User: What surface does this 77-residue minibinder cover on its target, an IrrE N-terminal-like domain-containing protein from Bifidobacterium?

Target: MTYGAMRRAIVGLPVTISSALLPNGLWGCYDNENRVILIDRRLTYTAKRCVLTHELLHWRHGDAGCSNDRSKRERRTRWQTARLLIDPAELALAERMYDDDLWSIADELNVTTQVLTDYRATLNTSPNRIKERFFNA

Starting binder: MGILGRLLQAYDRAKEVNTPEAREFGERFARLRRRLVEPRQILLEGDNEEAKRRYRALRREAKALLEEFYRRYPEDQ

A model of the two together, with the target as the first chain:
């Protein structure tokens, strides 16, 4: 689902999404008190797609904070975002085409390199992801 | 999201816009999406240099078409 499609799909939910100019280094944040998601307006549509997914998870969990000071919750949310946005079959295809070219792989998957890096980190805490898919089904 | 999903969502956006120009874009998205299926399936199952070349060529065409479309019909924000 693209950024625009996500925005249209969530219009009826009790959360407000707004574009803003955020401080340097902050791509997005979630204000749980007011149920507002802010996304930096300068981001590409790909980055906005990834950030919106991340902030929607914070909204769903009722998490507080717009800070880059990361908690255990933030690391878990990054892993959940990566698992939602990356299909292992699509990743295998991209890796076959582009080898170790991180940027080309991320572009193929329509994700940021951070999301791709986060996804690969989830594999380091699990066995082979093919075995994980089969055993968890 | 891979290129097939991006083409599908652009097709849906083109149907929503529903001008003669947008409908033409929609037909081109659908055609490109269909042409990508076979080489993509081959590559999911193993290395194939011909399928890789065809996939990359079609992907380049698809990205260019998507860029042209969204330049004319921007997404919200």
């Amino acid at each position: 689902m693209t950024y625009g499609a996500m925005r249209r799909a969530i219009v009826g939910l009790p959360v407000t999404i707004s574009s803003a100019l955020l401080p340097n280094g902050l791509w997005g944040c979630y204000d749980n008190e007011n149920r507002v998601i802010l996304i930096d307006r300068r981001l590409t549509y790909t980055a906005k797609r990834c950030v919106l997914t991340h902030e929607l998870l914070h909204w769903r969990h009722g998490d507080a904070g717009c800070s880059n000071d990361r908690s255990k919750r933030e690391r878990r949310t990054r892993w959940q975002t990566a698992r939602l946005l990356i299909d292992p079959a699509e990743l295998a295809l991209a890796e076959r085409m582009y080898d170790d070219d991180l940027w080309s792989i991320a572009d193929e998957l329509n994700v940021t390199t951070q999301v791709l890096t986060d996804y690969r980190a989830t594999l380091n805490t699990s066995p082979n992801r093919i075995k994980e898919r089969f055993f968890n089904a | 999201m891979g290129i097939l999903g991006r083409l599908l969502q652009a097709y849906d956006r083109a149907k929503e816009v529903n001008t003669p120009e947008a409908r033409e874009f929609g037909e081109r998205f659908a055609r490109l999406r269909r042409r990508l299926v076979e080489p993509r399936q081959i590559l999911l199952e193993g290395d194939n240099e011909e399928a890789k070349r065809r996939y990359r060529a079609l992907r380049r065409e698809a990205k260019a078409l998507l860029e042209e479309f969204y330049r004319r019909y921007p997404e919200d924000q």

Expert: It covers the target's N-terminus and a helical stretch with both hydrophobic and acidic side chains. All structures and binding outcomes here come from computation, not experiment. Each variant is built on and compared with the reference, the best design so far.

User: Binder Y55 rests on target M97 and hydrogen-bonds to E108. Following Y55W, how does binding compare?

Expert: It is predicted to be comparable, so Y55 stays. Tryptophan keeps target M97 and bonds to Y98 instead, perhaps an even trade.

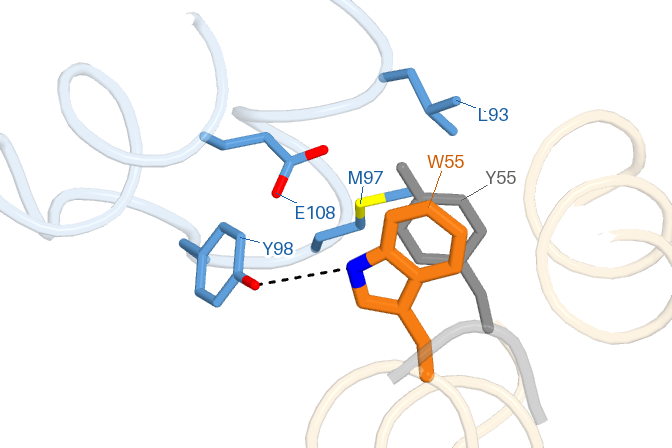
Binder Y55W, old side chain gray and new orange, with target L93, M97, Y98 and E108 in blue. Here and below, any dashes link polar atoms that lie close in one sampled model; the text goes by what most predictions agree on, which may be fewer bonds.

User: Binder D76, in the tail, grazes target Y3 and Y45. Should D76E bind worse?

Expert: No, it should bind about the same, so D76 stays. Glutamate only brushes target R8, suggesting that neither acid contributes much here.

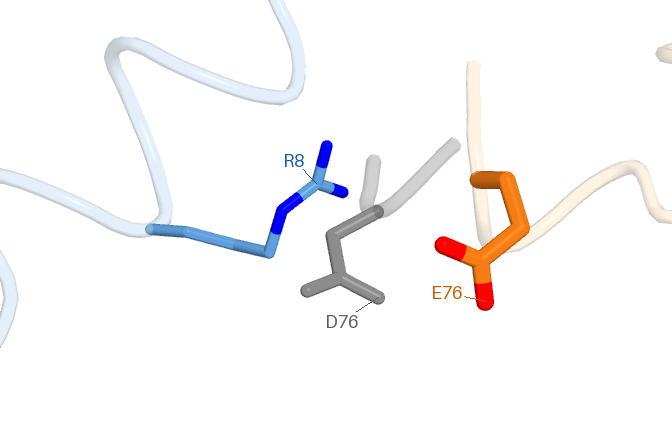
Binder D76E, superimposed, with target R8.

User: Binder L43, in helix 2, contacts target L93 and R96, while binder R59, in helix 3, salt-bridges target D107 and E108. Does L43I with R59L do anything?

Expert: Not really; the pair is predicted to be neutral and is dropped. Isoleucine meets target L93, R96 and M97, and leucine meets E108. Packing may offset the lost salt bridges.

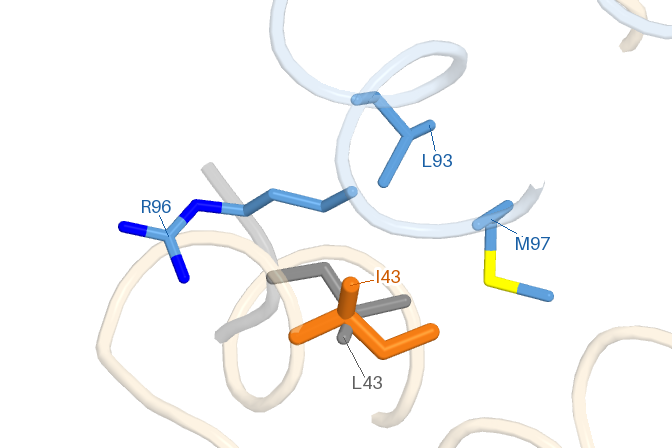
Binder L43I with target L93, R96 and M97.

User: Binder M1 contacts target M1 and L109; binder E75 contacts target T2, G4 and R8. M1L with E75S: keep, cut or indifferent?

Expert: Cut; predicted binding worsens. The variant has no reliable placement, so contacts cannot say which substitution is responsible.

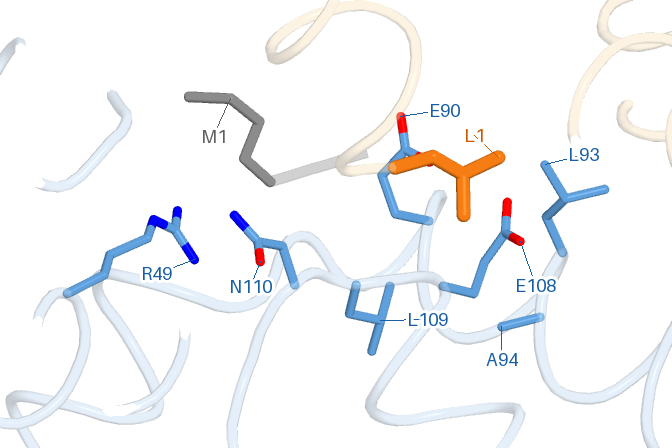
Binder M1L, overlaid on the reference pose, near target R49, E90 and L109.

User: Binder E16 grazes target R8, and binder K63 salt-bridges target D107. How does E16N with K63R stack up?

Expert: Roughly level in the predictions, so the reference stands. Asparagine has no stable partner, while arginine keeps the bridge, probably leaving little changed.

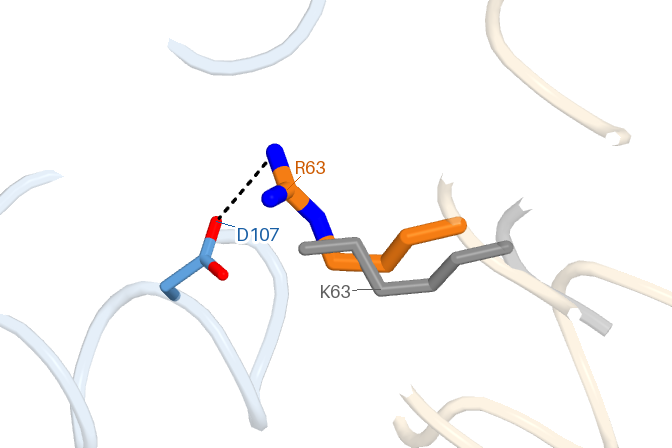
Binder K63R with target D107.

User: Consider L43D, replacing the binder leucine against target L93. Does it raise, lower or preserve binding?

Expert: It lowers predicted binding and is dropped. No dependable pose emerges, but a charge plausibly suits this hydrophobic patch poorly.

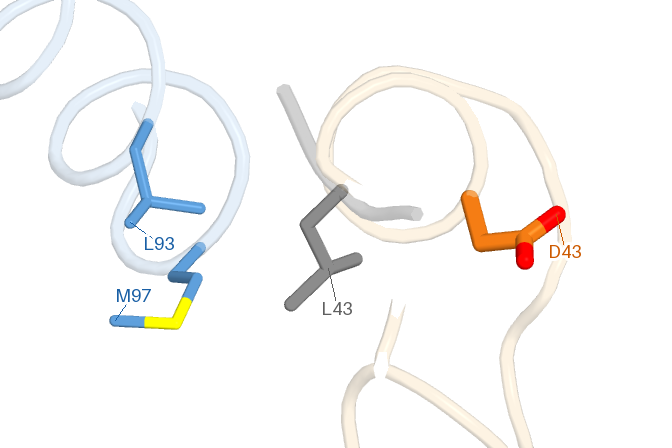
Binder L43D, overlaid on the reference pose, near target L93 and M97.

User: Binder L44 skims target A89, L93 and R96, and binder K63 pairs with target D107. Following L44M and K63F, how does binding compare?

Expert: Computed binding is comparable, so neither is retained. Methionine settles against target L93, possibly compensating for the salt bridge that phenylalanine cannot make.

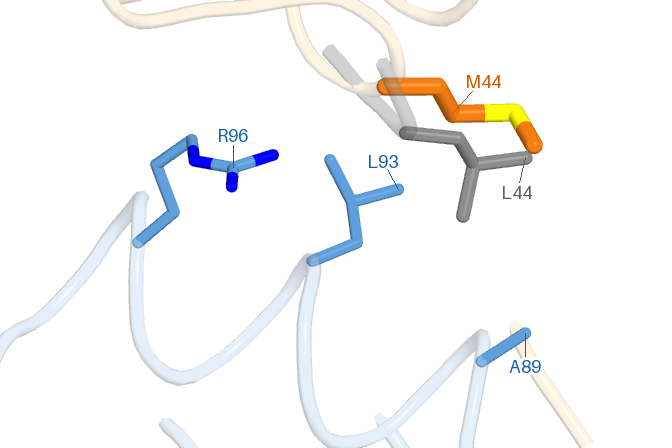
Binder L44M with target A89, L93 and R96.

User: In binder helix 1, Q9 touches target M1 and hydrogen-bonds to T2, while binder E16 brushes target R8. Should Q9E with E16Y bind worse?

Expert: No, it is predicted to bind far better and becomes the reference. Glutamate keeps glutamine's contacts, and tyrosine finds no lasting partner. Negative charge may suit the start of the target's first helix, though this pair alone cannot assign credit.

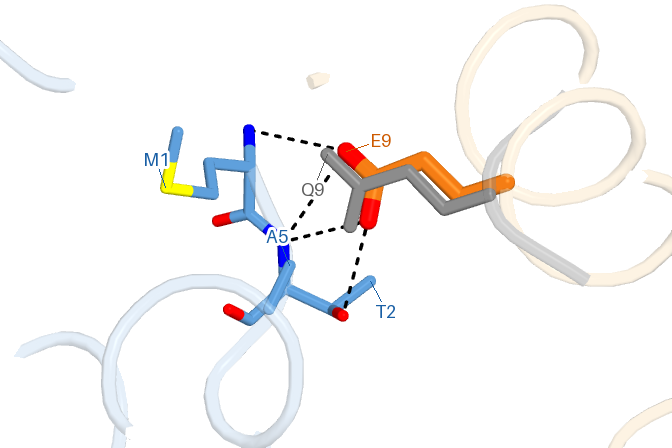
Binder Q9E with target M1, T2 and A5.

User: Binder Y16 has no steady contact. Does reverting it with Y16E do anything?

Expert: Yes, it strengthens predicted binding, giving a new reference. Glutamate grazes target R8, perhaps drawn by its charge. Only Q9E now differs from the start, which points to it as the source of the earlier gain.

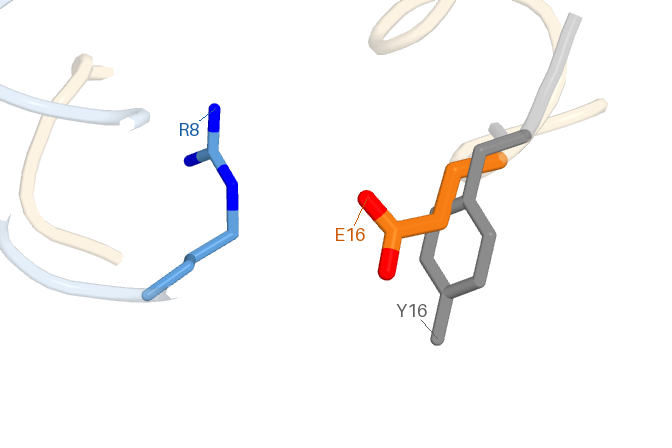
Binder Y16E with target R8.

User: Binder L43 now contacts target R96 and M97, and binder L44 lies against target L93. What is your call on L43R with L44R?

Expert: Cut; modelled binding worsens sharply. Binder R43 bonds to target L93's backbone and R44 bridges to target E90, but binder K52 and R56 lose their bonds to the target backbone. Two long, charged side chains probably fit this hydrophobic patch badly.

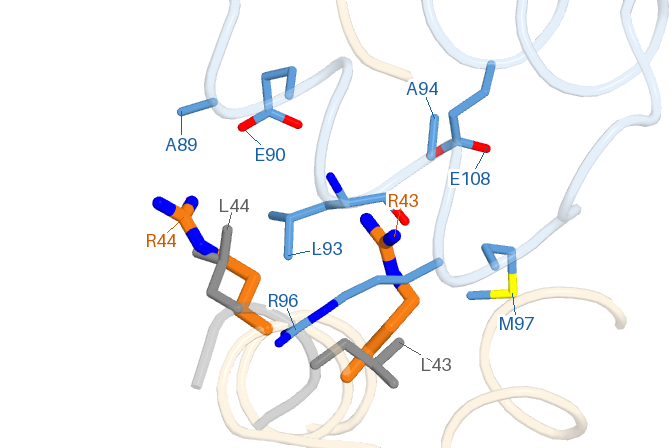
Binder L43R and L44R with target E90, L93, R96 and M97.

User: Binder E75 hydrogen-bonds to the backbone of target Y3 and G4, and contacts R8 and Y45. How does E75G stack up?

Expert: Far behind the reference in the predictions. Glycine merely grazes target Y45. The lost carboxylate likely caps the target's first helix, accepting hydrogen bonds from exposed backbone amides.

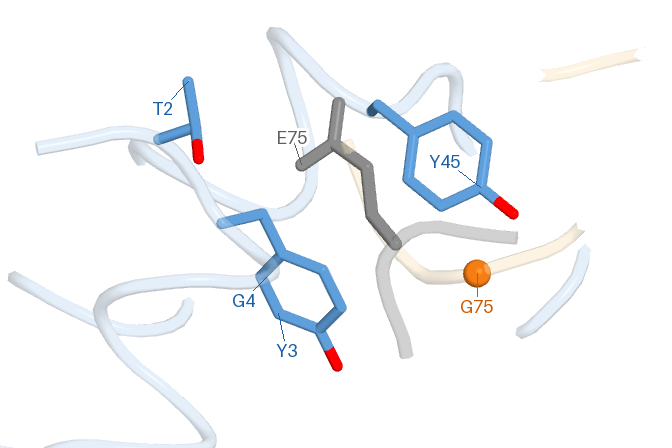
Binder E75G with target T2, Y3, G4 and Y45.

User: Binder E9 contacts target M1 and T2; binder R40 leans on target L93. Does E9D with R40N raise, lower or preserve binding?

Expert: It raises predicted binding, and both carry forward. Aspartate keeps the bonds to target T2, asparagine scarcely reaches L93, and binder E16 gains a salt bridge to target R8. A shorter acid or a smaller residue 40 may improve the fit; their effects are not separated.

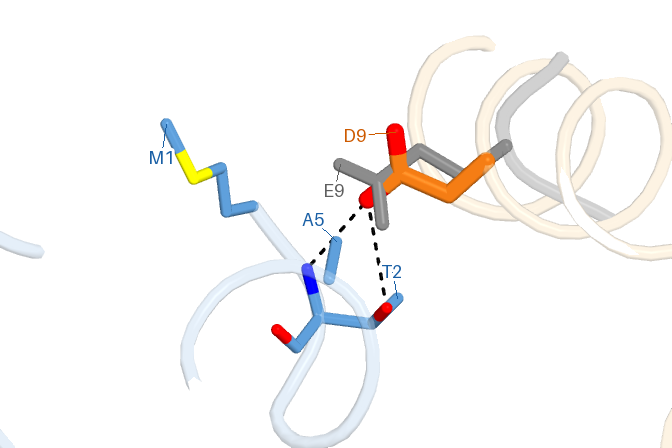
Binder E9D with target M1, T2 and A5.

User: Binder E75 still holds target Y3, G4 and Y45. Following E75R, how does binding compare?

Expert: It is predicted to be far worse, so E75 stays. No trustworthy pose emerges, but a positive charge should oppose the positive end of a helix, consistent with the capping idea.

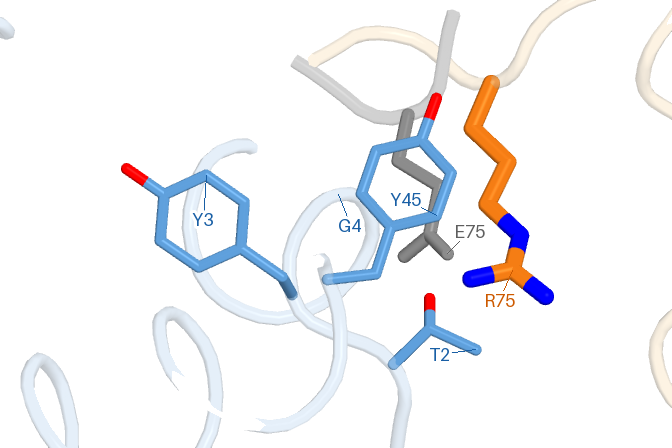
Binder E75R with target T2, Y3, G4 and Y45.

User: Binder D9 bonds to target T2, and binder E16 pairs with target R8. Should D9L with E16W bind worse?

Expert: Yes, it is expected to bind far worse than the reference. Its placement is uncertain, but neither hydrophobic side chain can reproduce the acids' interactions, which may explain the loss.

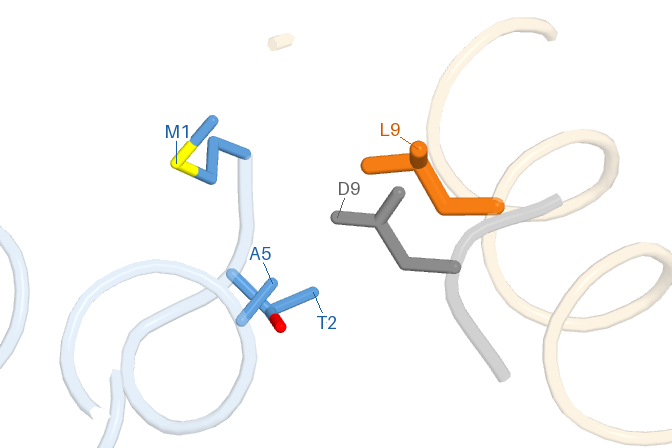
Binder D9L with target M1, T2 and A5.

User: Binder R56 bonds to target M97's backbone, and binder K63 bridges to target D107. Does R56N with K63R do anything?

Expert: Yes, it weakens predicted binding and is dropped. Arginine keeps the bridge, while asparagine hardly reaches target M97 and Y98. Lost reach is a plausible cause, although neither substitution appears alone.

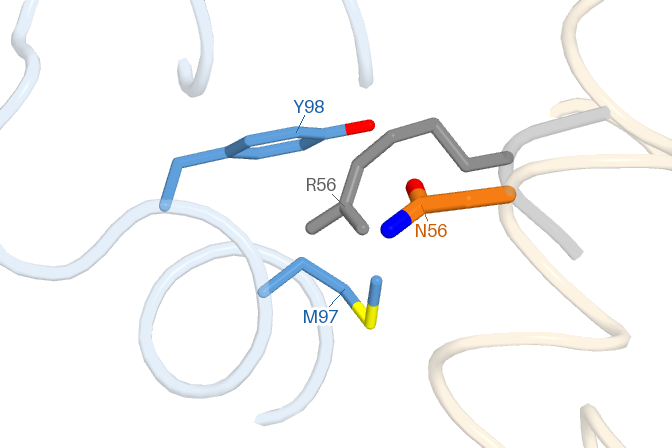
Binder R56N with target M97 and Y98.

User: Binder N40 skims target L93, and binder R59 bridges target D107 and E108. N40D with R59Y: keep, cut or indifferent?

Expert: Cut; computed binding worsens greatly. The binder shifts, aspartate has no stable contact, and tyrosine meets target M97 and hydrogen-bonds to E108. Losing salt bridges and adding negative charge near an acidic surface could both contribute.

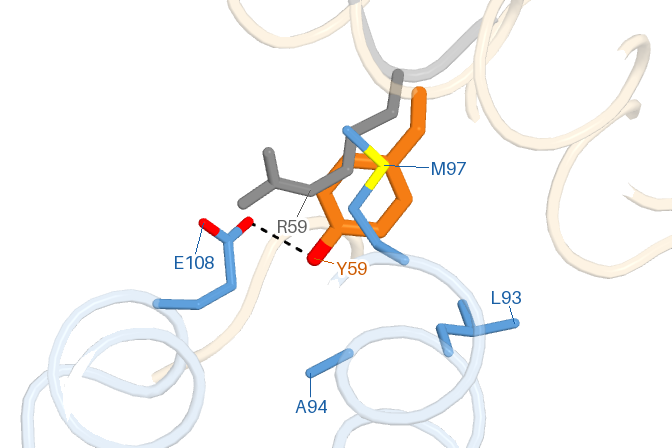
Binder R59Y, superimposed, with target L93, A94, M97 and E108.

User: Which design is best overall?

Expert: The one carrying Q9D and R40N relative to the start. It is predicted to bind far better than the starting binder, with a confidently modelled interface.

Final binder: MGILGRLLDAYDRAKEVNTPEAREFGERFARLRRRLVEPNQILLEGDNEEAKRRYRALRREAKALLEEFYRRYPEDQ

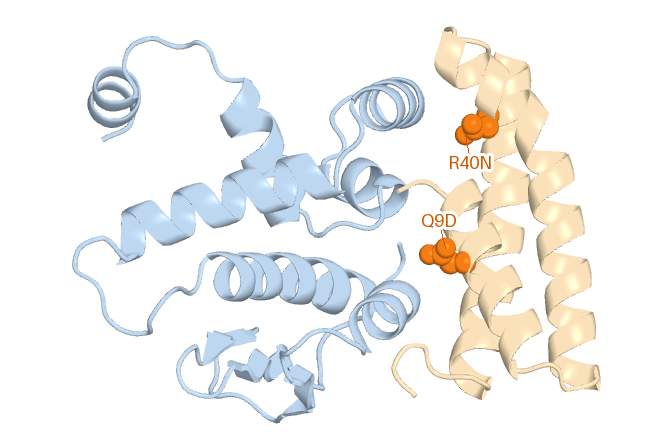
The whole complex, target pale blue and binder pale orange, with binder D9 and N40 as orange spheres.

User: What does this target want from a binder?

Expert: The predictions favor acids around the target's N-terminus: aspartate or glutamate at binder position 9 for target T2, glutamate at 75 for the backbone of target Y3 and G4, and glutamate over tyrosine at 16, near target R8.

Against target L93 and M97, they favor hydrophobic side chains at binder positions 43 and 44, and accept tyrosine or tryptophan at 55. Binder R56 reaches the target backbone, while binder R59 and K63 pair with the target's acidic D107 and E108, though each of those two is replaceable in some combinations.

They disfavor charge at binder position 43, glycine or arginine at 75, and hydrophobic replacements at 9 and 16 together.